The target is a VOC domain-containing protein from Actinomycetes.

Target sequence: MTPLNLIVLYVADIDSSRNFYAALGLPFTQEKHGAGPIHYSTELPGGAVLELYPRGGSASSRARLGFTVTDLPAAIAALQEVTPGALLRAPADLAYGHVAVVKDPDGNKIELVAA

Starting nanobody, numbered sequentially along the chain: QVQLAESGGGLVQPGGSLRLSCSASGGDLDILEMGWYRQAPGKQRELVASITFRGKPYTNYADSVKGRFTISRDNVEKRVYLEMNNLKPEDTAVYYCNAFDDEGEYWGQGTQVTVSS

Predicted starting complex, target first:
Amino acid sequence: MTPLNLIVLYVADIDSSRNFYAALGLPFTQEKHGAGPIHYSTELPGGAVLELYPRGGSASSRARLGFTVTDLPAAIAALQEVTPGALLRAPADLAYGHVAVVKDPDGNKIELVAA
Amino acid sequence: QVQLAESGGGLVQPGGSLRLSCSASGGDLDILEMGWYRQAPGKQRELVASITFRGKPYTNYADSVKGRFTISRDNVEKRVYLEMNNLKPEDTAVYYCNAFDDEGEYWGQGTQVTVSS
Repeated sequence: MTPLNLIVLYVADIDSSRNFYAALGLPFTQEKHGAGPIHYSTELPGGAVLELYPRGGSASSRARLGFTVTDLPAAIAALQEVTPGALLRAPADLAYGHVAVVKDPDGNKIELVAA
Repeated sequence: QVQLAESGGGLVQPGGSLRLSCSASGGDLDILEMGWYRQAPGKQRELVASITFRGKPYTNYADSVKGRFTISRDNVEKRVYLEMNNLKPEDTAVYYCNAFDDEGEYWGQGTQVTVSS
């Protein structure tokens, strides 16, 4: 058994990214480890940690993440409030559920599946 | 932007088999799901089968085709296949390829399947 325990996204603006992911209900804590940069951390359901680090002059992380949400319209509305234009694909019924696609502030595509 | 090309339709006798193929091209798209709908004369278009393109494949089948039709995919070539076995006259219809990507929904022009003696 090899559970995923850590995901780090290097992002252009950690505050913008924190606001985006927090709109899904994720409680972030600001952290700093030694001489390293200020970053945000949250523990996902299941125990994995998601961290948001400044990318500096490097390219932002490229990832596709999926989240199950209890109220898909409410999640979309909350995300668009903090990140205008986040909705890329309006909800549709696919074989595995009711699904929308949004973009985080760095352009990563995020899949939202209704619970 | 995305274009769907269907092939494999035709005339077959009851009990026969056909294999439909559909490929997606155009754009730099992330396909979420592809599938097949059909429309018989005087009837509404109905889902036949669908398959997801990310992670573990999830499939959905109309009750009327379960056990006779099998949908499968090729993620690399962005293709979907429908193996149709034990065909019946009520399967006669125009079959339309359907696809979803992150930005929209797309339809092919349709391919005729006719099951007749």

All structures and binding outcomes here are computed predictions, not measurements.

Is E105L, in the binder's CDR3, an upgrade over the starting sequence for binding?

Prediction: No, it's a downgrade. The mutation trades an acid for a hydrophobic side chain. Neither version settles into a reliable pose, so contacts cannot explain the decline. Glu105 stays.

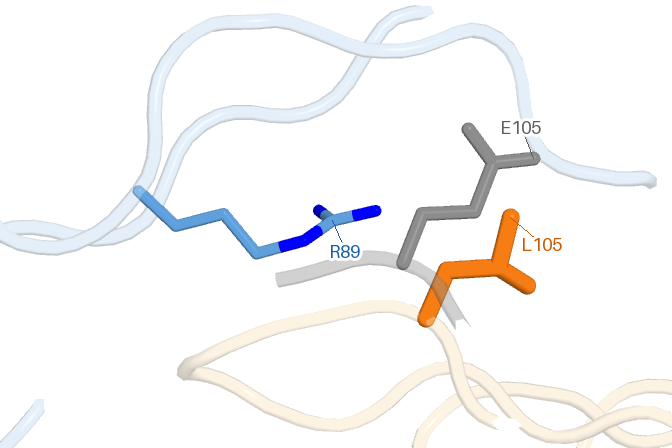
E105L near target Arg89, with the old side chain gray, the new one orange and target residues blue. These views use one predicted model apiece and draw its polar contacts as dashes; the text follows the consensus of the predictions, so the two can differ.

With E33N in CDR1, is binding to the target tightened or loosened?

Prediction: Loosened, by the look of it. Asparagine is shorter than glutamate and uncharged, but with both designs placed uncertainly, the reason is unclear. Glu33 is kept.

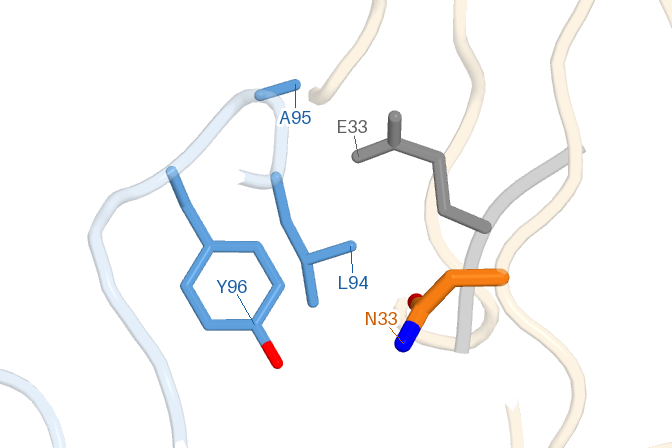
E33N with target Leu94, Ala95 and Tyr96.

How does binding shift, if at all, with D102N in CDR3?

Prediction: It shifts downward. There is still no dependable pose. Asparagine closely matches aspartate in shape, which suggests that the charge matters. Asp102 remains.

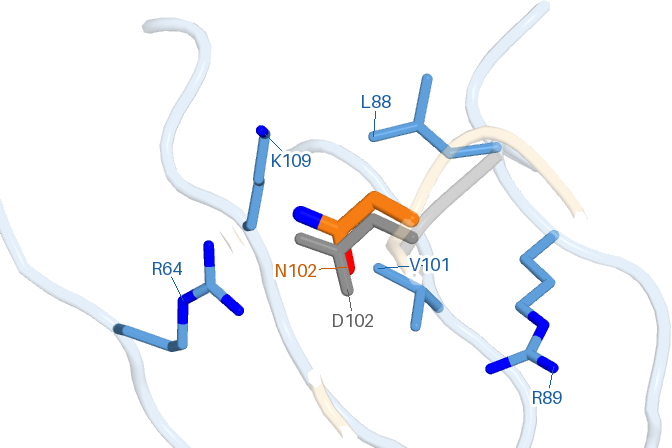
D102N with target Arg64, Val101 and Lys109.

Where does the CDR2 variant Y58F stand relative to the parent sequence in binding?

Prediction: Level with it. Removing the hydroxyl while keeping the aromatic ring leaves the binder's placement unresolved. The mutation is not adopted.

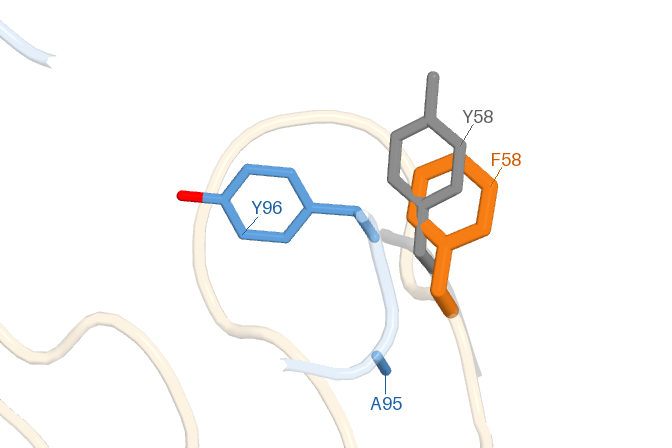
Y58F with target Ala95 and Tyr96.

Is it true that Y58V would leave binding unaffected?

Prediction: No, binding would rise. A credible pose emerges, with the binder's Val58 resting against Ala95 and Tyr96 in a target loop. Since phenylalanine made no difference, this spot probably suits a compact hydrophobic group better than a ring. This design becomes the parent sequence.

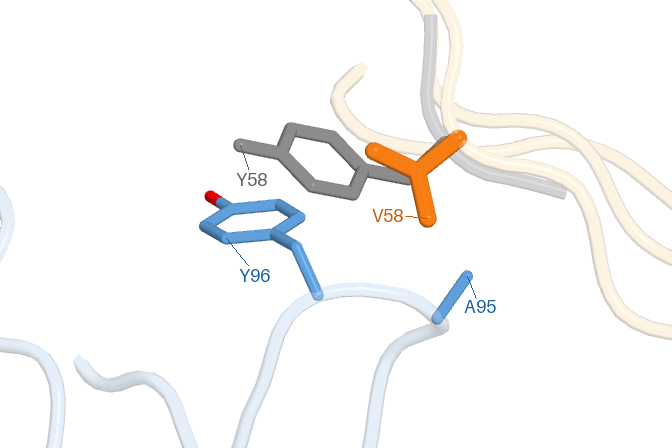
Y58V with target Ala95 and Tyr96.

Is E33F an upgrade over the parent sequence for binding?

Prediction: No, it's a large downgrade. The binder's Glu33 lies against target Leu94 and Ala95 and hydrogen bonds to the Ala95 backbone. Phenylalanine's side chain cannot form that bond, and the pose becomes unreliable. Asparagine also fell short, so both reach and polarity may matter.

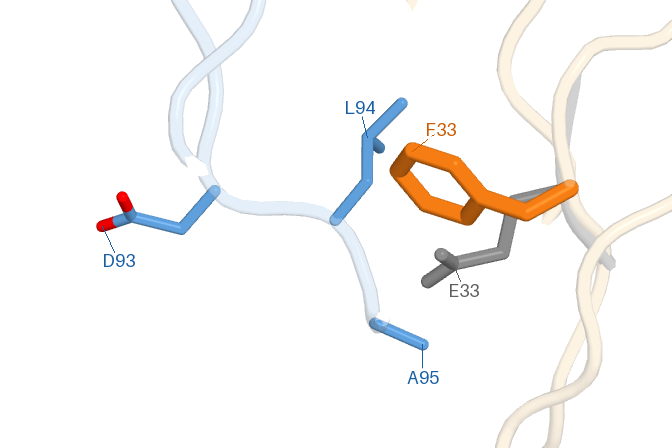
E33F laid onto the earlier design's pose, with target Asp93, Leu94 and Ala95.

With R54E in CDR2, is binding tightened or loosened?

Prediction: Greatly loosened, by the look of it. The binder's Arg54 touches target Arg64 despite their like charges, yet reversing the charge leaves no trustworthy pose. Arginines can stack against one another, and that packing may outweigh the repulsion. Arg54 stays.

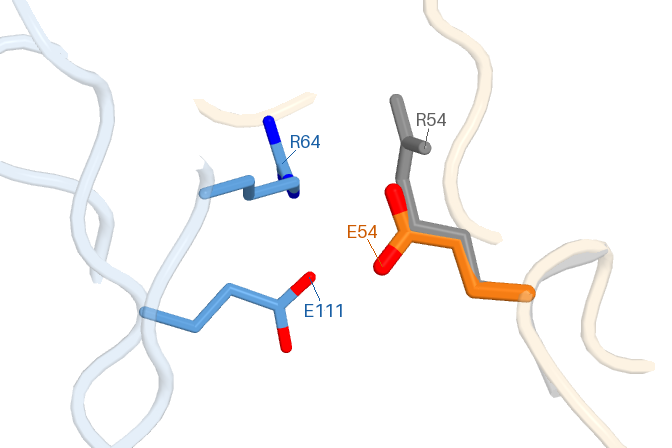
R54E laid onto the earlier design's pose, with target Arg64 and Glu111.

How does binding shift, if at all, with F100Y in CDR3?

Prediction: It hardly shifts. Both rings contact target Arg89, Ala92 and Leu94. The added hydroxyl finds no new partner, and the binder's Gly104 loses a backbone hydrogen bond to Arg89. The parent sequence is unchanged.

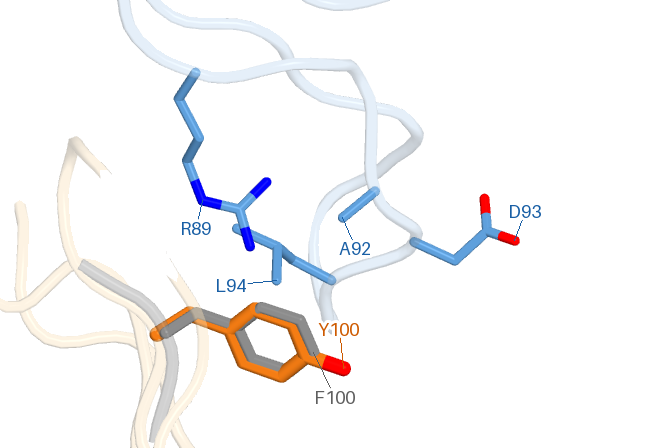
F100Y with target Arg89, Ala92 and Leu94.

Where does the CDR3 variant D101S stand relative to the parent sequence in binding?

Prediction: Ahead of it. Either residue hydrogen bonds to target Arg89 through its backbone, so the benefit looks indirect. The binder's Glu103 gains a salt bridge with target Lys109, while its Phe100 and Gly104 lose their Arg89 contacts. Removing the acid may let the loop settle differently. D101S is carried forward.

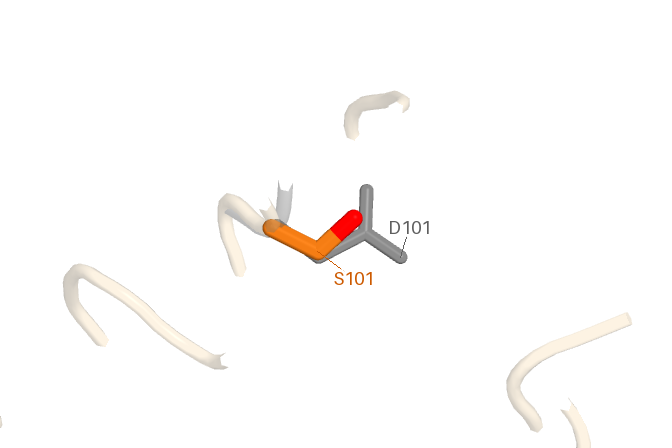
D101S, with no target residue close enough to be drawn.

Is it true that D102E would leave binding unaffected?

Prediction: No, binding would drop sharply. The binder's Asp102 forms salt bridges with target Arg64 and Lys109 and fits against target Val101 and Lys109. Glutamate keeps the charge but adds a carbon, and no convincing pose remains. Taken with D102N, this suggests the site needs both the charge and the short reach.

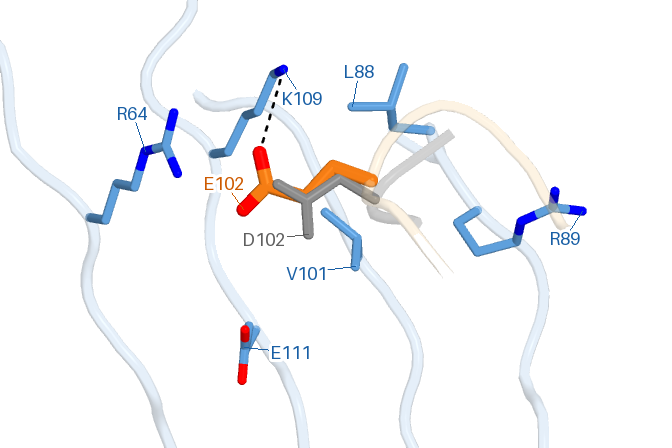
D102E with target Arg64, Val101 and Lys109.

Is E103Q, in CDR3, an upgrade over the parent sequence for binding?

Prediction: No, it's a steep downgrade. The binder's Glu103 leans on target Leu88 and pairs with Lys109. Glutamine has a similar shape but no charge, and the binder's placement becomes uncertain. Negative charge is probably useful beside this basic part of the target.

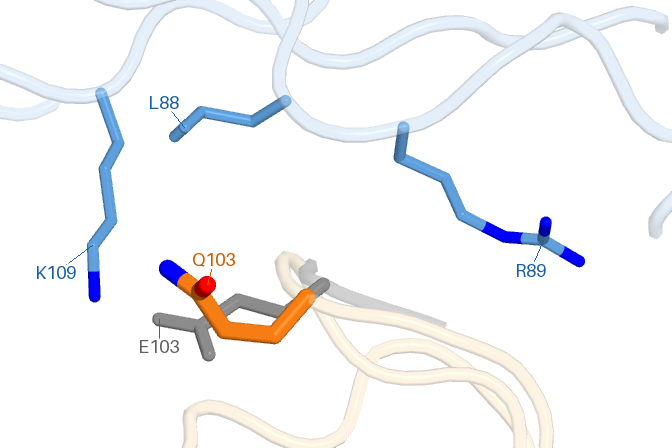
E103Q with target Leu88, Arg89 and Lys109.

With E103D, is binding tightened or loosened?

Prediction: Seemingly neither. The shorter acid keeps the contact with target Leu88 but not the Lys109 salt bridge, and the binder's Thr52 gains contact with target Ala95. The charge at 103 therefore seems to count for more than that particular bridge. Glu103 is retained.

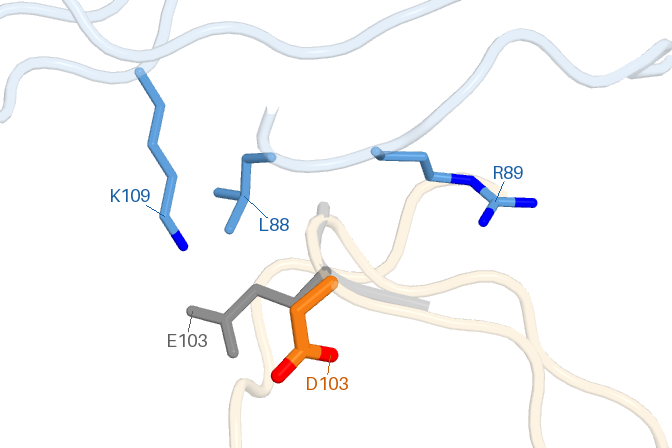
E103D with target Leu88, Arg89 and Lys109.

How does binding shift, if at all, with T52I in CDR2?

Prediction: It shifts far downward. The binder's Thr52 sits against target Tyr96, and isoleucine touches both Tyr96 and Ala95. The added contact does not explain the loss, though the extra bulk or the missing hydroxyl might. The mutation is discarded.

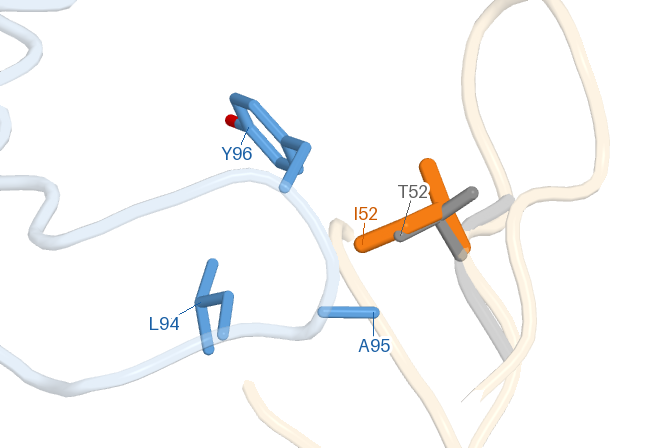
T52I with target Leu94, Ala95 and Tyr96.

Where does the T52S variant stand relative to the parent sequence in binding?

Prediction: Ahead of it. Serine keeps the hydroxyl and the contact with target Tyr96 while shedding a methyl group. The gain comes even though the binder's Glu103 loses its bridge to target Lys109. The trend from isoleucine through threonine to serine suggests a snug spot suited to a small, polar residue. T52S joins the parent sequence.

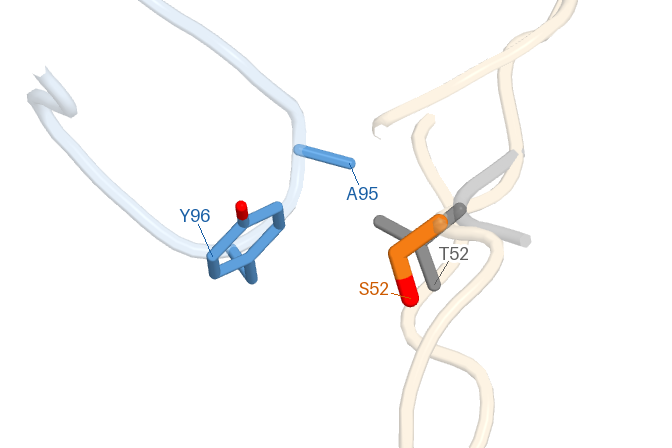
T52S with target Ala95 and Tyr96.

Is it true that S101V would leave binding unaffected?

Prediction: Yes, essentially unaffected. The backbone hydrogen bond to target Arg89 persists, as expected of a bond that does not use the side chain. The binder's Leu32 picks up contact with the target's own Val101, without a clear benefit. Ser101 stays.

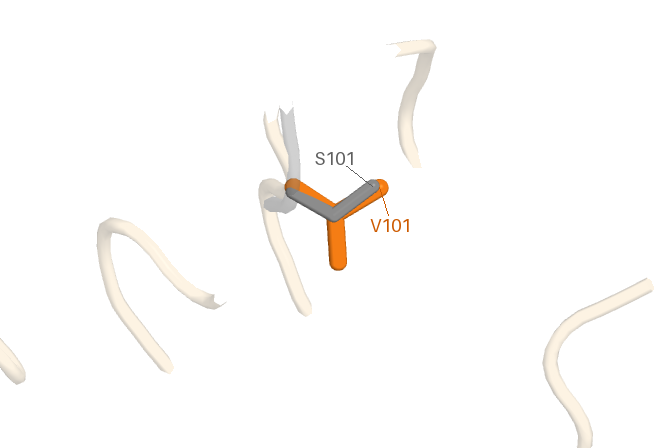
S101V, with no target residue close enough to be drawn.

Is F100H an upgrade over the parent sequence for binding?

Prediction: Yes, it's an upgrade. The binder's Phe100 lies against target Ala92 and Leu94. Histidine gives up Ala92, keeps Leu94 and adds a hydrogen bond to Arg89. Its smaller ring probably places a polar atom where tyrosine could not. F100H is carried forward.

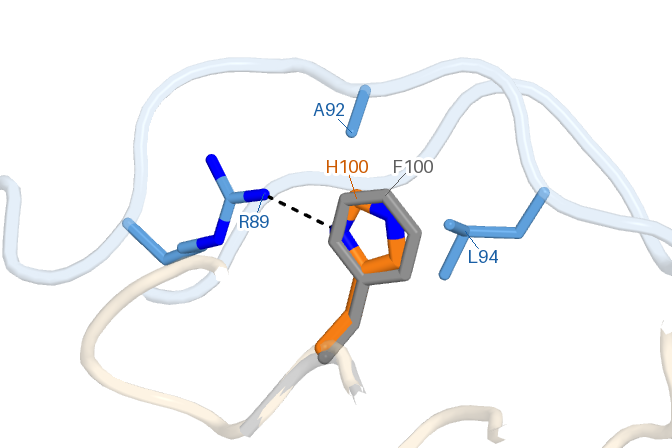
F100H with target Arg89, Ala92 and Leu94.

With L32E in CDR1, is binding tightened or loosened?

Prediction: Much loosened, by the look of it. The binder's Leu32 covers Leu94 and Val101 on the target's strands. Glutamate keeps Leu94 and forms a salt bridge with target Arg89, but loses Val101 and comes close to the like-charged target Glu111. The binder's His100 also loses its bond to Arg89. The new bridge apparently cannot pay for putting a charge on this hydrophobic patch, and Leu32 stays.

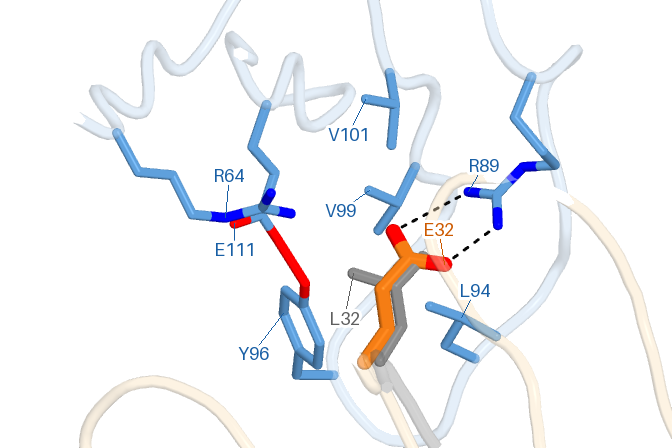
L32E with target Arg89, Leu94, Val101 and Glu111.

The best design overall combines Y58V, D101S, T52S and F100H. It has a confidently modelled interface and is predicted to bind far better than the starting nanobody.

Final sequence: QVQLAESGGGLVQPGGSLRLSCSASGGDLDILEMGWYRQAPGKQRELVASISFRGKPVTNYADSVKGRFTISRDNVEKRVYLEMNNLKPEDTAVYYCNAHSDEGEYWGQGTQVTVSS

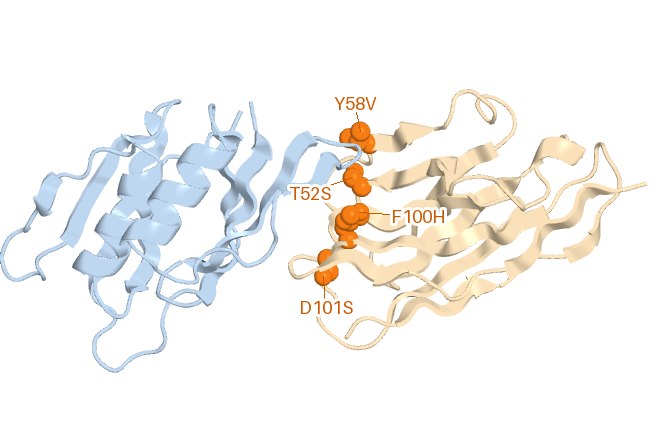
The final complex, with the target pale blue, the binder pale orange and the side chains that differ from the start as orange spheres.

Against the target's Leu94, Ala95 and Tyr96, the predictions favor a compact valine at binder position 58, a small serine at 52 and a glutamate at 33 that reaches the Ala95 backbone. They also favor leucine at 32, over target Leu94 and Val101, and histidine at 100, which combines packing on Leu94 with a hydrogen bond to Arg89.

Around the target's basic residues, they favor aspartate at binder position 102, bridging Arg64 and Lys109, either acid at 103, and an uncharged serine or valine at 101. Arg54 is worth keeping against target Arg64 despite its charge. The binder's Asp28 and Asp30 also pair with Lys109 in the final model, although neither was varied.

The changes to avoid, on these predictions, are a bulky hydrophobic residue at 33 or 52, a ring at 58, an acid at 32 or 54, a longer acid at 102, and loss of charge at 102 or 103.